# Fitting a minibinder to a phage tail protein

A phenylalanine in a loop near the end of the chain was the landmark of this site on a bacterial phage tail protein. Nearby lay a helical stretch mixing greasy and small polar side chains.

Target sequence: MSTYFGQNTGSALAANGTECTIGQMTLVASKRCVGLPANGQLLSISSNTALFSLLGTTYGGNGTSTFALPDMRASTPNNMTWCICDSGIFPSAR

Starting 92-residue minibinder: SHEIRKKLEEIEKLLEEIGEENKDLKKVLESVDNEFILEHPDTILKRRAAENWKNFIKNLLKEKGGKLSKKIKKKLKKIIKIYSEVIEILSQ

Co-folded model of the target and the binder:
């Protein structure tokens, strides 16, 4: 378990790889992410307001139209990718 | 809380007033999204979001202030002040 949030809702445990918490980072053995690869790229604030709320310009960007993701490539093993959740859920208070 | 919601509503009203006066700013200011501050269960993350949106407004004022009317600059400064009040409430 991840019975991680088994007490969150009346539903069964739901976070089995299809839902993520916005800003959560996961190392996957793939070049493809469900979210976004953390490769230091610039993102539009207008299209990613939830990530911007969390990250601000901590990793770069001009702070008025763009912000950046962290660049995790130096810490990433071959054929793996650090991924960041760009659209997901808010954790529930217990 | 009701107090934070009231302050965010005041920010939204000021943003709308600025957008009515300056159509170029309207498009930029439509990015402002207070939902994270209103809806997220974690107070620390709510405060971080308020700080990030406060800095968004500060950066906009810094970059475009020379081309903005005194009236618009005053409203942007008021928005910054209100975000500071929200941050203070979330820091209790």
């Amino acid at each position: 378990m991840s019975t991680y949030f088994g007490q969150n809702t009346g539903s069964a445990l739901a976070a089995n790889g299809t839902e993520c918490t916005i800003g959560q980072m996961t190392l996957v053995a793939s070049k493809r992410c469900v979210g976004l690869p953390a490769n230091g790229q610039l993102l539009s604030i207008s299209s990613n307001t939830a990530l911007f709320s969390l990250l601000g310009t901590t990793y770069g960007g001009n702070g008025t139209s763009t912000f950046a993701l962290p660049d995790m490539r130096a810490s990433t093993p071959n054929n793996m990718t650090w991924c960041i959740c760009d659209s997901g859920i808010f954790p529930s208070a217990r | 809380s009701h107090e934070i919601r009231k302050k965010l509503e005041e920010i939204e009203k000021l943003l709308e007033e600025i957008g009515e006066e300056n159509k170029d700013l309207k498009k930029v200011l439509e990015s402002v999204d207070n939902e994270f501050i209103l809806e997220h269960p974690d107070t620390i993350l709510k405060r971080r979001a308020a700080e990030n949106w406060k800095n968004f407004i500060k950066n906009l004022l810094k970059e475009k202030g020379g081309k903005l009317s005194k009236k618009i600059k005053k409203k942007l400064k008021k928005i910054i002040k209100i975000y500071s009040e929200v941050i203070e409430i979330l820091s209790q």

All structures and outcomes here were computed, not measured. Each mutant was made from, and compared with, the best design so far, called the parent. Target residues are labelled as such; all others belong to the binder.

## Mutant 1

With phenylalanine in place of both His40 and Trp53, computed binding went down. Phe40 added target Leu54 to its contact with target Phe90. Phe53, however, lacked tryptophan's hydrogen bond to target Ser53 and its reach to target Ile45 and Thr49. Asp33 also lost target Thr49.

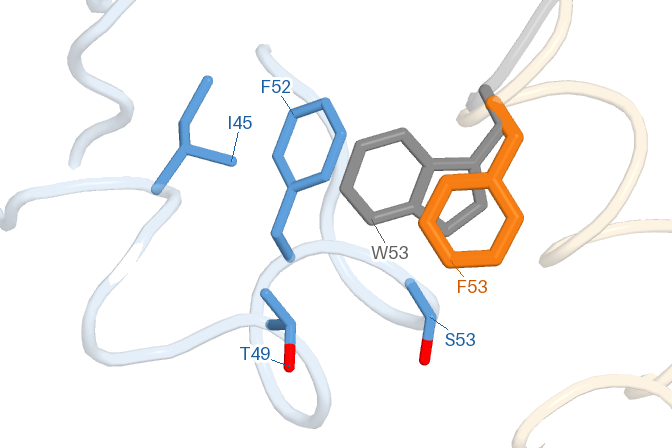
Phenylalanine in place of Trp53 beside target Ile45, Thr49, Phe52 and Ser53, with old side chains gray, new ones orange and target residues blue. Dashes in these pictures mark polar contacts in a single prediction; the description keeps to bonds found in a majority of the models.

## Mutant 2

Valine in place of both Phe36 and Leu60 outperformed the parent in silico. Val36, in helix 3, still lay against target Ser53 and Phe90, while Val60, in helix 4, only grazed target Thr64. These contacts did not explain the gain. Both swaps were carried forward.

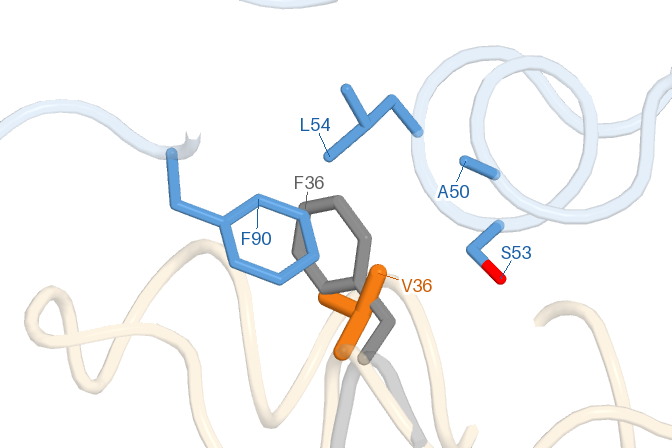
Valine in place of Phe36, near target Ser53 and Phe90.

## Mutant 3

Methionine in place of Asp33 and lysine in place of Ala49 were strongly disfavored by the calculation. No reliable pose emerged. Methionine could not reproduce aspartate's hydrogen bond to target Thr49, and lysine may have crowded target Ser53.

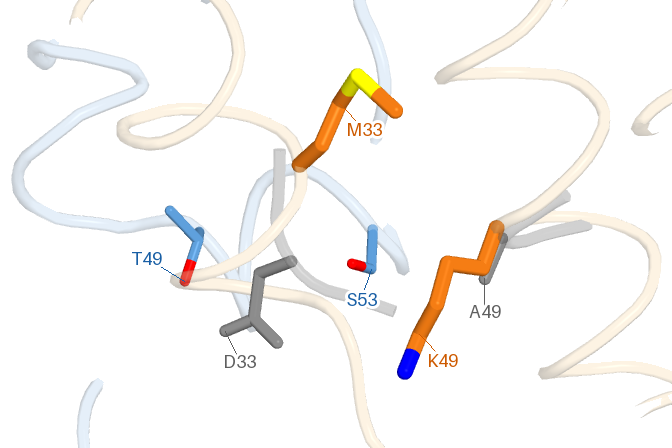
Met33 and Lys49 laid onto the parent's pose, by target Thr49 and Ser53.

## Mutant 4

Computed binding fell sharply with methionine in place of Val36, glutamine in place of Asn52 and valine in place of Asn59. The binder docked differently, with Gln52 against target Leu36. Asn52 had hydrogen-bonded to the backbone of target Phe52 and Ser53, a geometry the longer amide may not have matched.

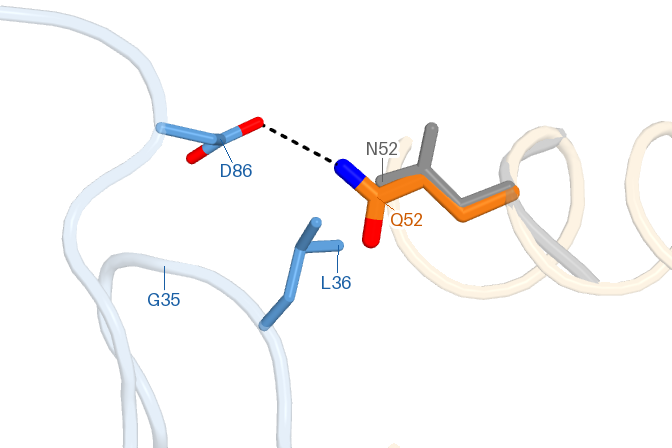
Glutamine in place of Asn52 near target Leu36, with the parent laid onto the new pose.

## Mutant 5

Glutamine in place of Glu39, asparagine in place of His40 and threonine in place of Ala49 underperformed badly in silico. In a shifted pose, positions 39 and 40 left target Phe90 for target Lys31 and Cys33. Losing histidine's ring or enlarging position 49 could have unsettled the original fit.

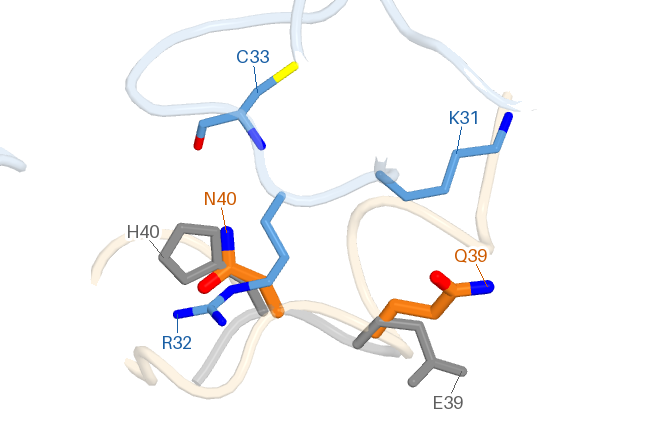
Gln39 and Asn40 near target Lys31 and Cys33, with the parent laid onto the new pose.

## Mutant 6

The calculation strongly disfavored glutamate in place of Asp33, glycine in place of Glu39 and tyrosine in place of Phe56. Glu33 and Tyr56 kept their predecessors' partners, but Gly39 gave up target Phe90. Glycine may have loosened helix 3, and tyrosine's hydroxyl may have suited the greasy target Ile45 and Phe52 poorly.

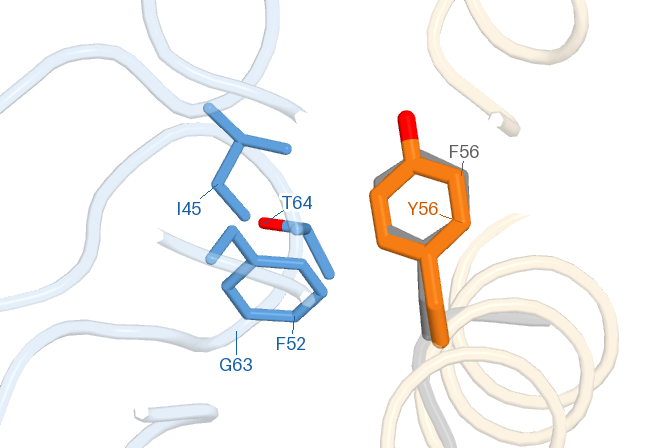
Tyrosine in place of Phe56, by target Ile45, Phe52 and Thr64.

## Mutant 7

Leucine in place of Glu35, aspartate in place of Glu39 and phenylalanine in place of Leu45 left computed binding about level. Positions 35 and 45 still met target Phe90 and Leu54 respectively, while Asp39 moved from target Phe90 to Ser92. Similar packing apparently bought nothing, and the parent stayed.

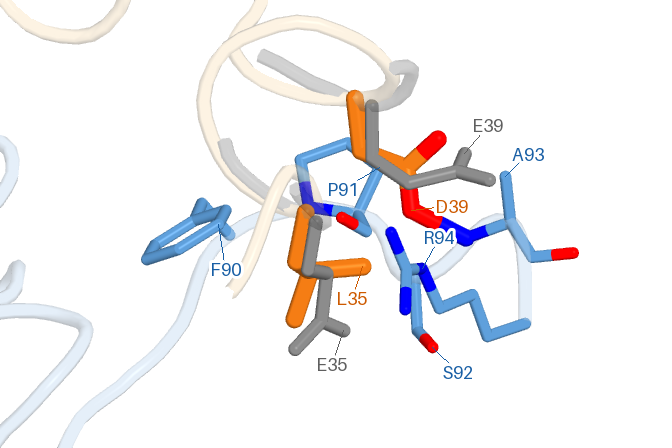
Asp39 and Leu35 beside target Phe90, Pro91 and Ser92.

## Mutant 8

With tyrosine in place of Leu45, glutamine in place of Arg48 and asparagine in place of Glu63, computed binding dropped steeply. The model found no dependable pose. These helix 4 swaps may together have disturbed packing on target Leu54 and Glu63's hydrogen bond to target Thr64.

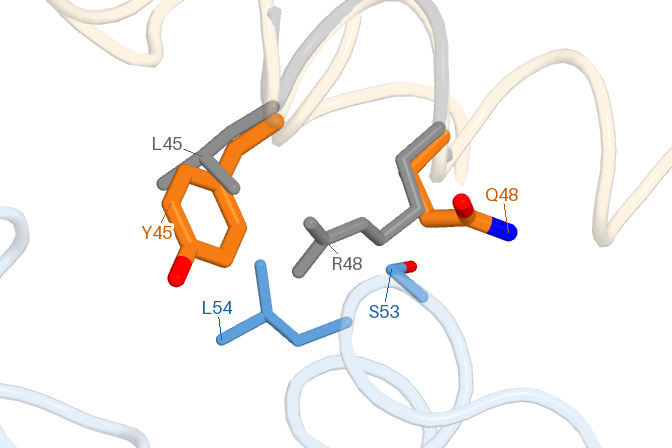
Tyr45 and Gln48 laid onto the parent's pose, near target Ser53 and Leu54.

## Mutant 9

Isoleucine in place of Val36 and valine in place of Phe56 underperformed in silico. Ile36 gained target Ala50 and Leu54, but Val56 kept only target Phe52, losing target Ile45 and Thr64. Glu63's hydrogen bond also went. Valine was probably too short to span this hydrophobic patch.

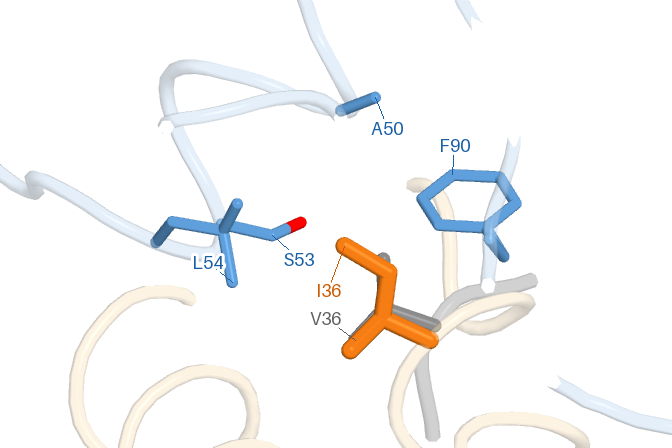
Isoleucine in place of Val36, among target Ala50, Ser53, Leu54 and Phe90.

## Mutant 10

Computed binding went up with phenylalanine in place of His40, asparagine in place of Leu45 and leucine in place of Phe56. Where histidine had met only target Phe90, Phe40 also covered target Ser53, Leu54 and Pro91, a largely nonpolar surface suited to its ring. Asn45 traded packing on target Leu54 for a hydrogen bond to the backbone of target Pro91. Leu56 kept phenylalanine's partners, and Pro41 and Asp42 settled against target Ser92.

No swap could be credited alone, particularly as Phe40 had also appeared in mutant 1. All three entered the new parent.

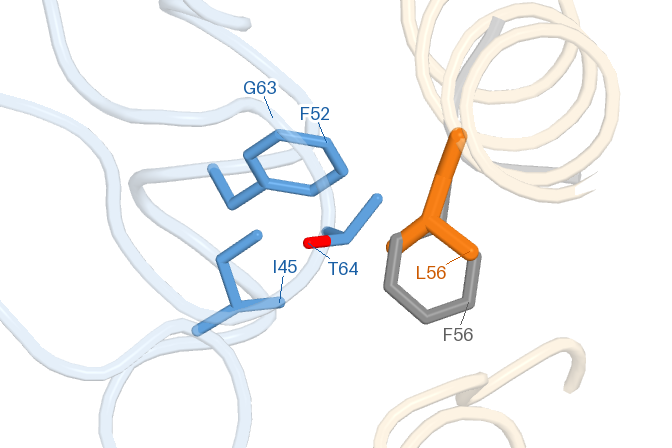
Leucine in place of Phe56, by target Ile45, Phe52 and Thr64.

## Mutant 11

Isoleucine in place of His2 and phenylalanine in place of Trp53 made no real difference in silico. Position 2, in helix 1, had no lasting target contact either way. Phe53 again lost tryptophan's hydrogen bond but rested on target Phe52 and Ser53, suggesting that the bond was dispensable in this parent. Neither swap was kept.

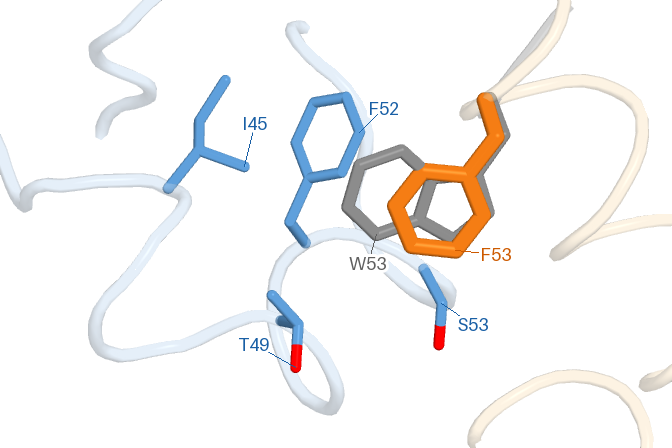
Phenylalanine in place of Trp53, near target Phe52 and Ser53.

## Mutant 12

Valine in place of Phe40 and arginine in place of Leu56 were heavily disfavored by the calculation. No pose was trustworthy. Valine probably covered too little of target Leu54 and Phe90, while arginine would have brought charge against target Ile45 and Phe52.

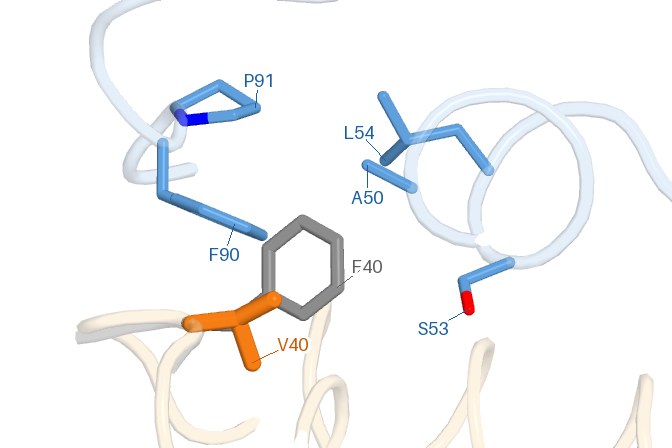
Val40 laid onto the parent's pose, near target Leu54, Phe90 and Pro91.

## Mutant 13

Computed binding held roughly steady with serine in place of Val28 and isoleucine in place of both Arg48 and Trp53. Position 28 remained marginal, Ile48 merely brushed target Ser53 and Leu54, and Ile53 hardly reached target Phe52. The thinner contacts did not explain the tie, and the parent stood.

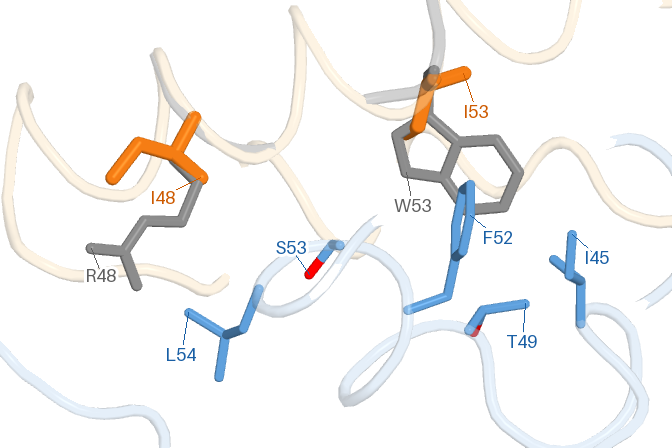
Ile53 and Ile48 near target Phe52, Ser53 and Leu54.

## Mutant 14

Threonine in place of Ser31 and alanine in place of Asn59 greatly underperformed in silico. The pose became uncertain. Alanine could not make Asn59's hydrogen bond to the backbone of target Gly63, and threonine may have been too bulky where Ser31, in helix 2, had met target Ser46.

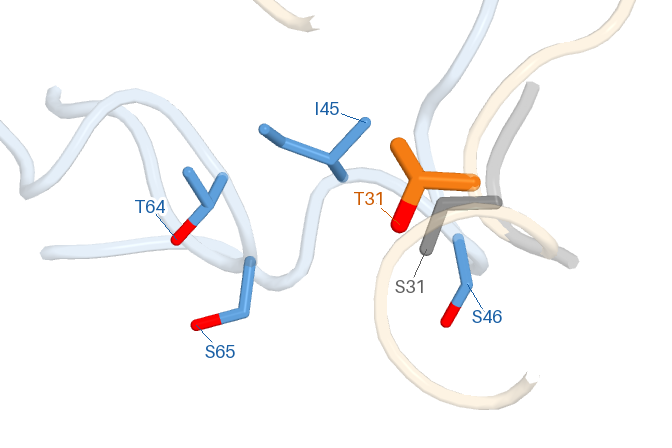
Thr31 laid onto the parent's pose, near target Ile45 and Ser46.

## Mutant 15

Glutamate in place of Asp42 and proline in place of Leu56 sent computed binding far down. No convincing complex was predicted. Proline probably distorted helix 4, and the longer acid may have missed Asp42's hydrogen bond to the backbone of target Ala93.

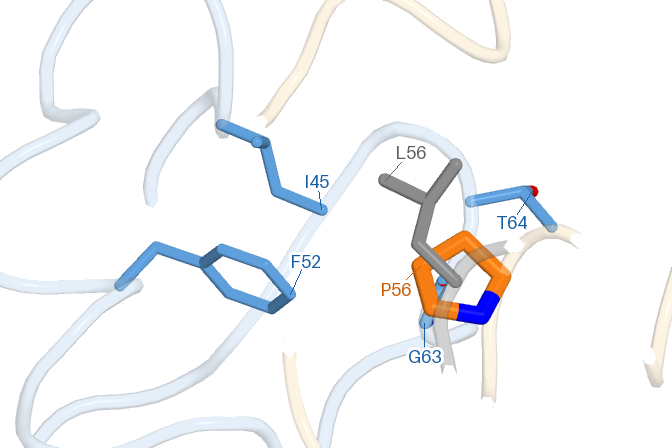
Pro56 laid onto the parent's pose, by target Ile45 and Phe52.

## Mutant 16

Glutamine in place of Leu56 and serine in place of Asn59 were strongly disfavored by the calculation. Again the binder could not be placed reliably. Glutamine would have set a polar group on the hydrophobic patch, and serine may have fallen short of target Gly63.

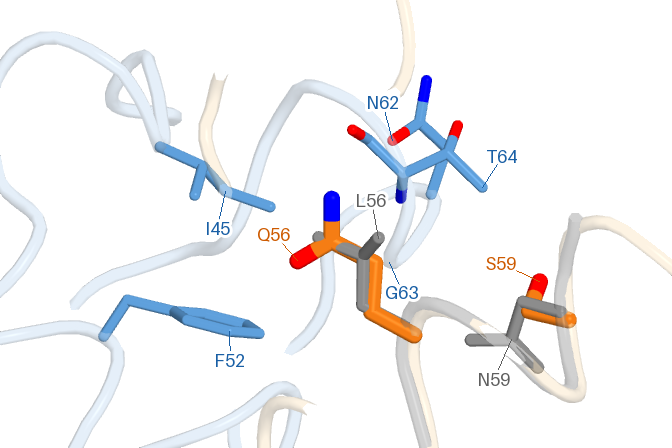
Gln56 and Ser59 laid onto the parent's pose, by target Ile45, Phe52 and Gly63.

## Mutant 17

The calculation favored glutamine in place of Glu39 together with phenylalanine in place of Trp53. Gln39 still lay on target Phe90, and Phe53 showed the same reduced contacts as in mutant 11. That earlier tie pointed tentatively to Gln39, whose neutral amide may have suited the aromatic ring better than a charge, although it was never tested alone. Both swaps were kept.

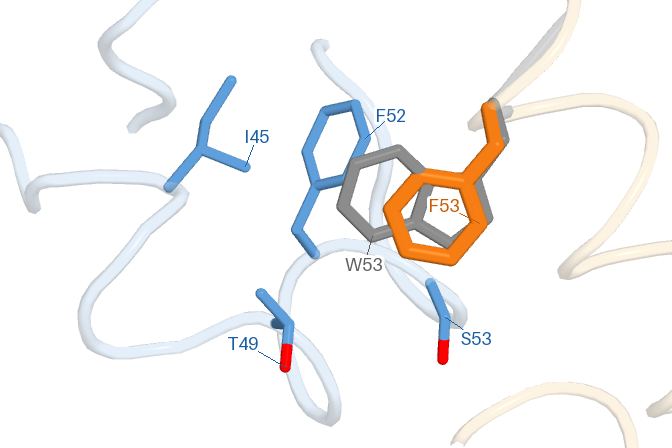
Phenylalanine in place of Trp53, by target Ile45, Thr49, Phe52 and Ser53.

## What the target wanted

Mutant 17 was the best design overall and far outperformed the start in silico, with a confidently predicted interface. It carried Val36, Gln39, Phe40, Asn45, Phe53, Leu56 and Val60.

Final sequence: SHEIRKKLEEIEKLLEEIGEENKDLKKVLESVDNEVILQFPDTINKRRAAENFKNLIKNVLKEKGGKLSKKIKKKLKKIIKIYSEVIEILSQ

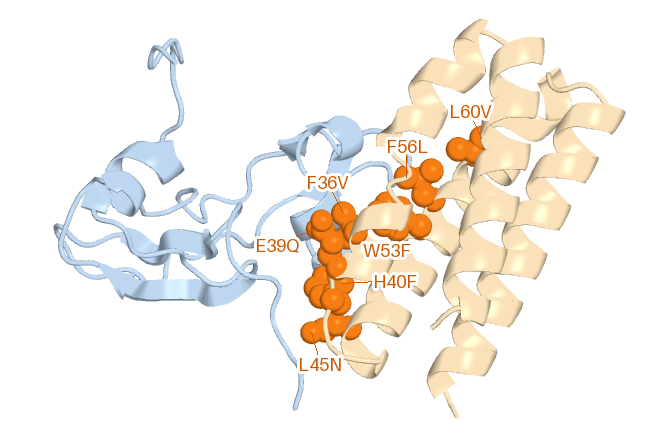
The final complex, with the target pale blue, the binder pale orange and side chains that differ from the start as orange spheres.

The predictions favored hydrophobic cover in two places: phenylalanine at 40 over target Leu54, Phe90 and Pro91, and leucine at 56 across target Ile45 and Phe52. Valine sufficed at 36 and 60, a neutral amide suited 39, and 53 did not need tryptophan.

Short polar side chains supplied hydrogen bonds in the favored design. Asp33 bonded to target Thr49, while Asp42, Asn45, Asn52 and Asn59 reached the target backbone at Ala93, Pro91, Phe52 and Ser53, and Gly63, respectively.

The calculations argued against charge, polarity, proline or valine at 56, small side chains at 40, anything larger than alanine at 49, and replacing Asp33, Asp42, Asn52 or Asn59. Because swaps always came in groups, each of these preferences remained an inference.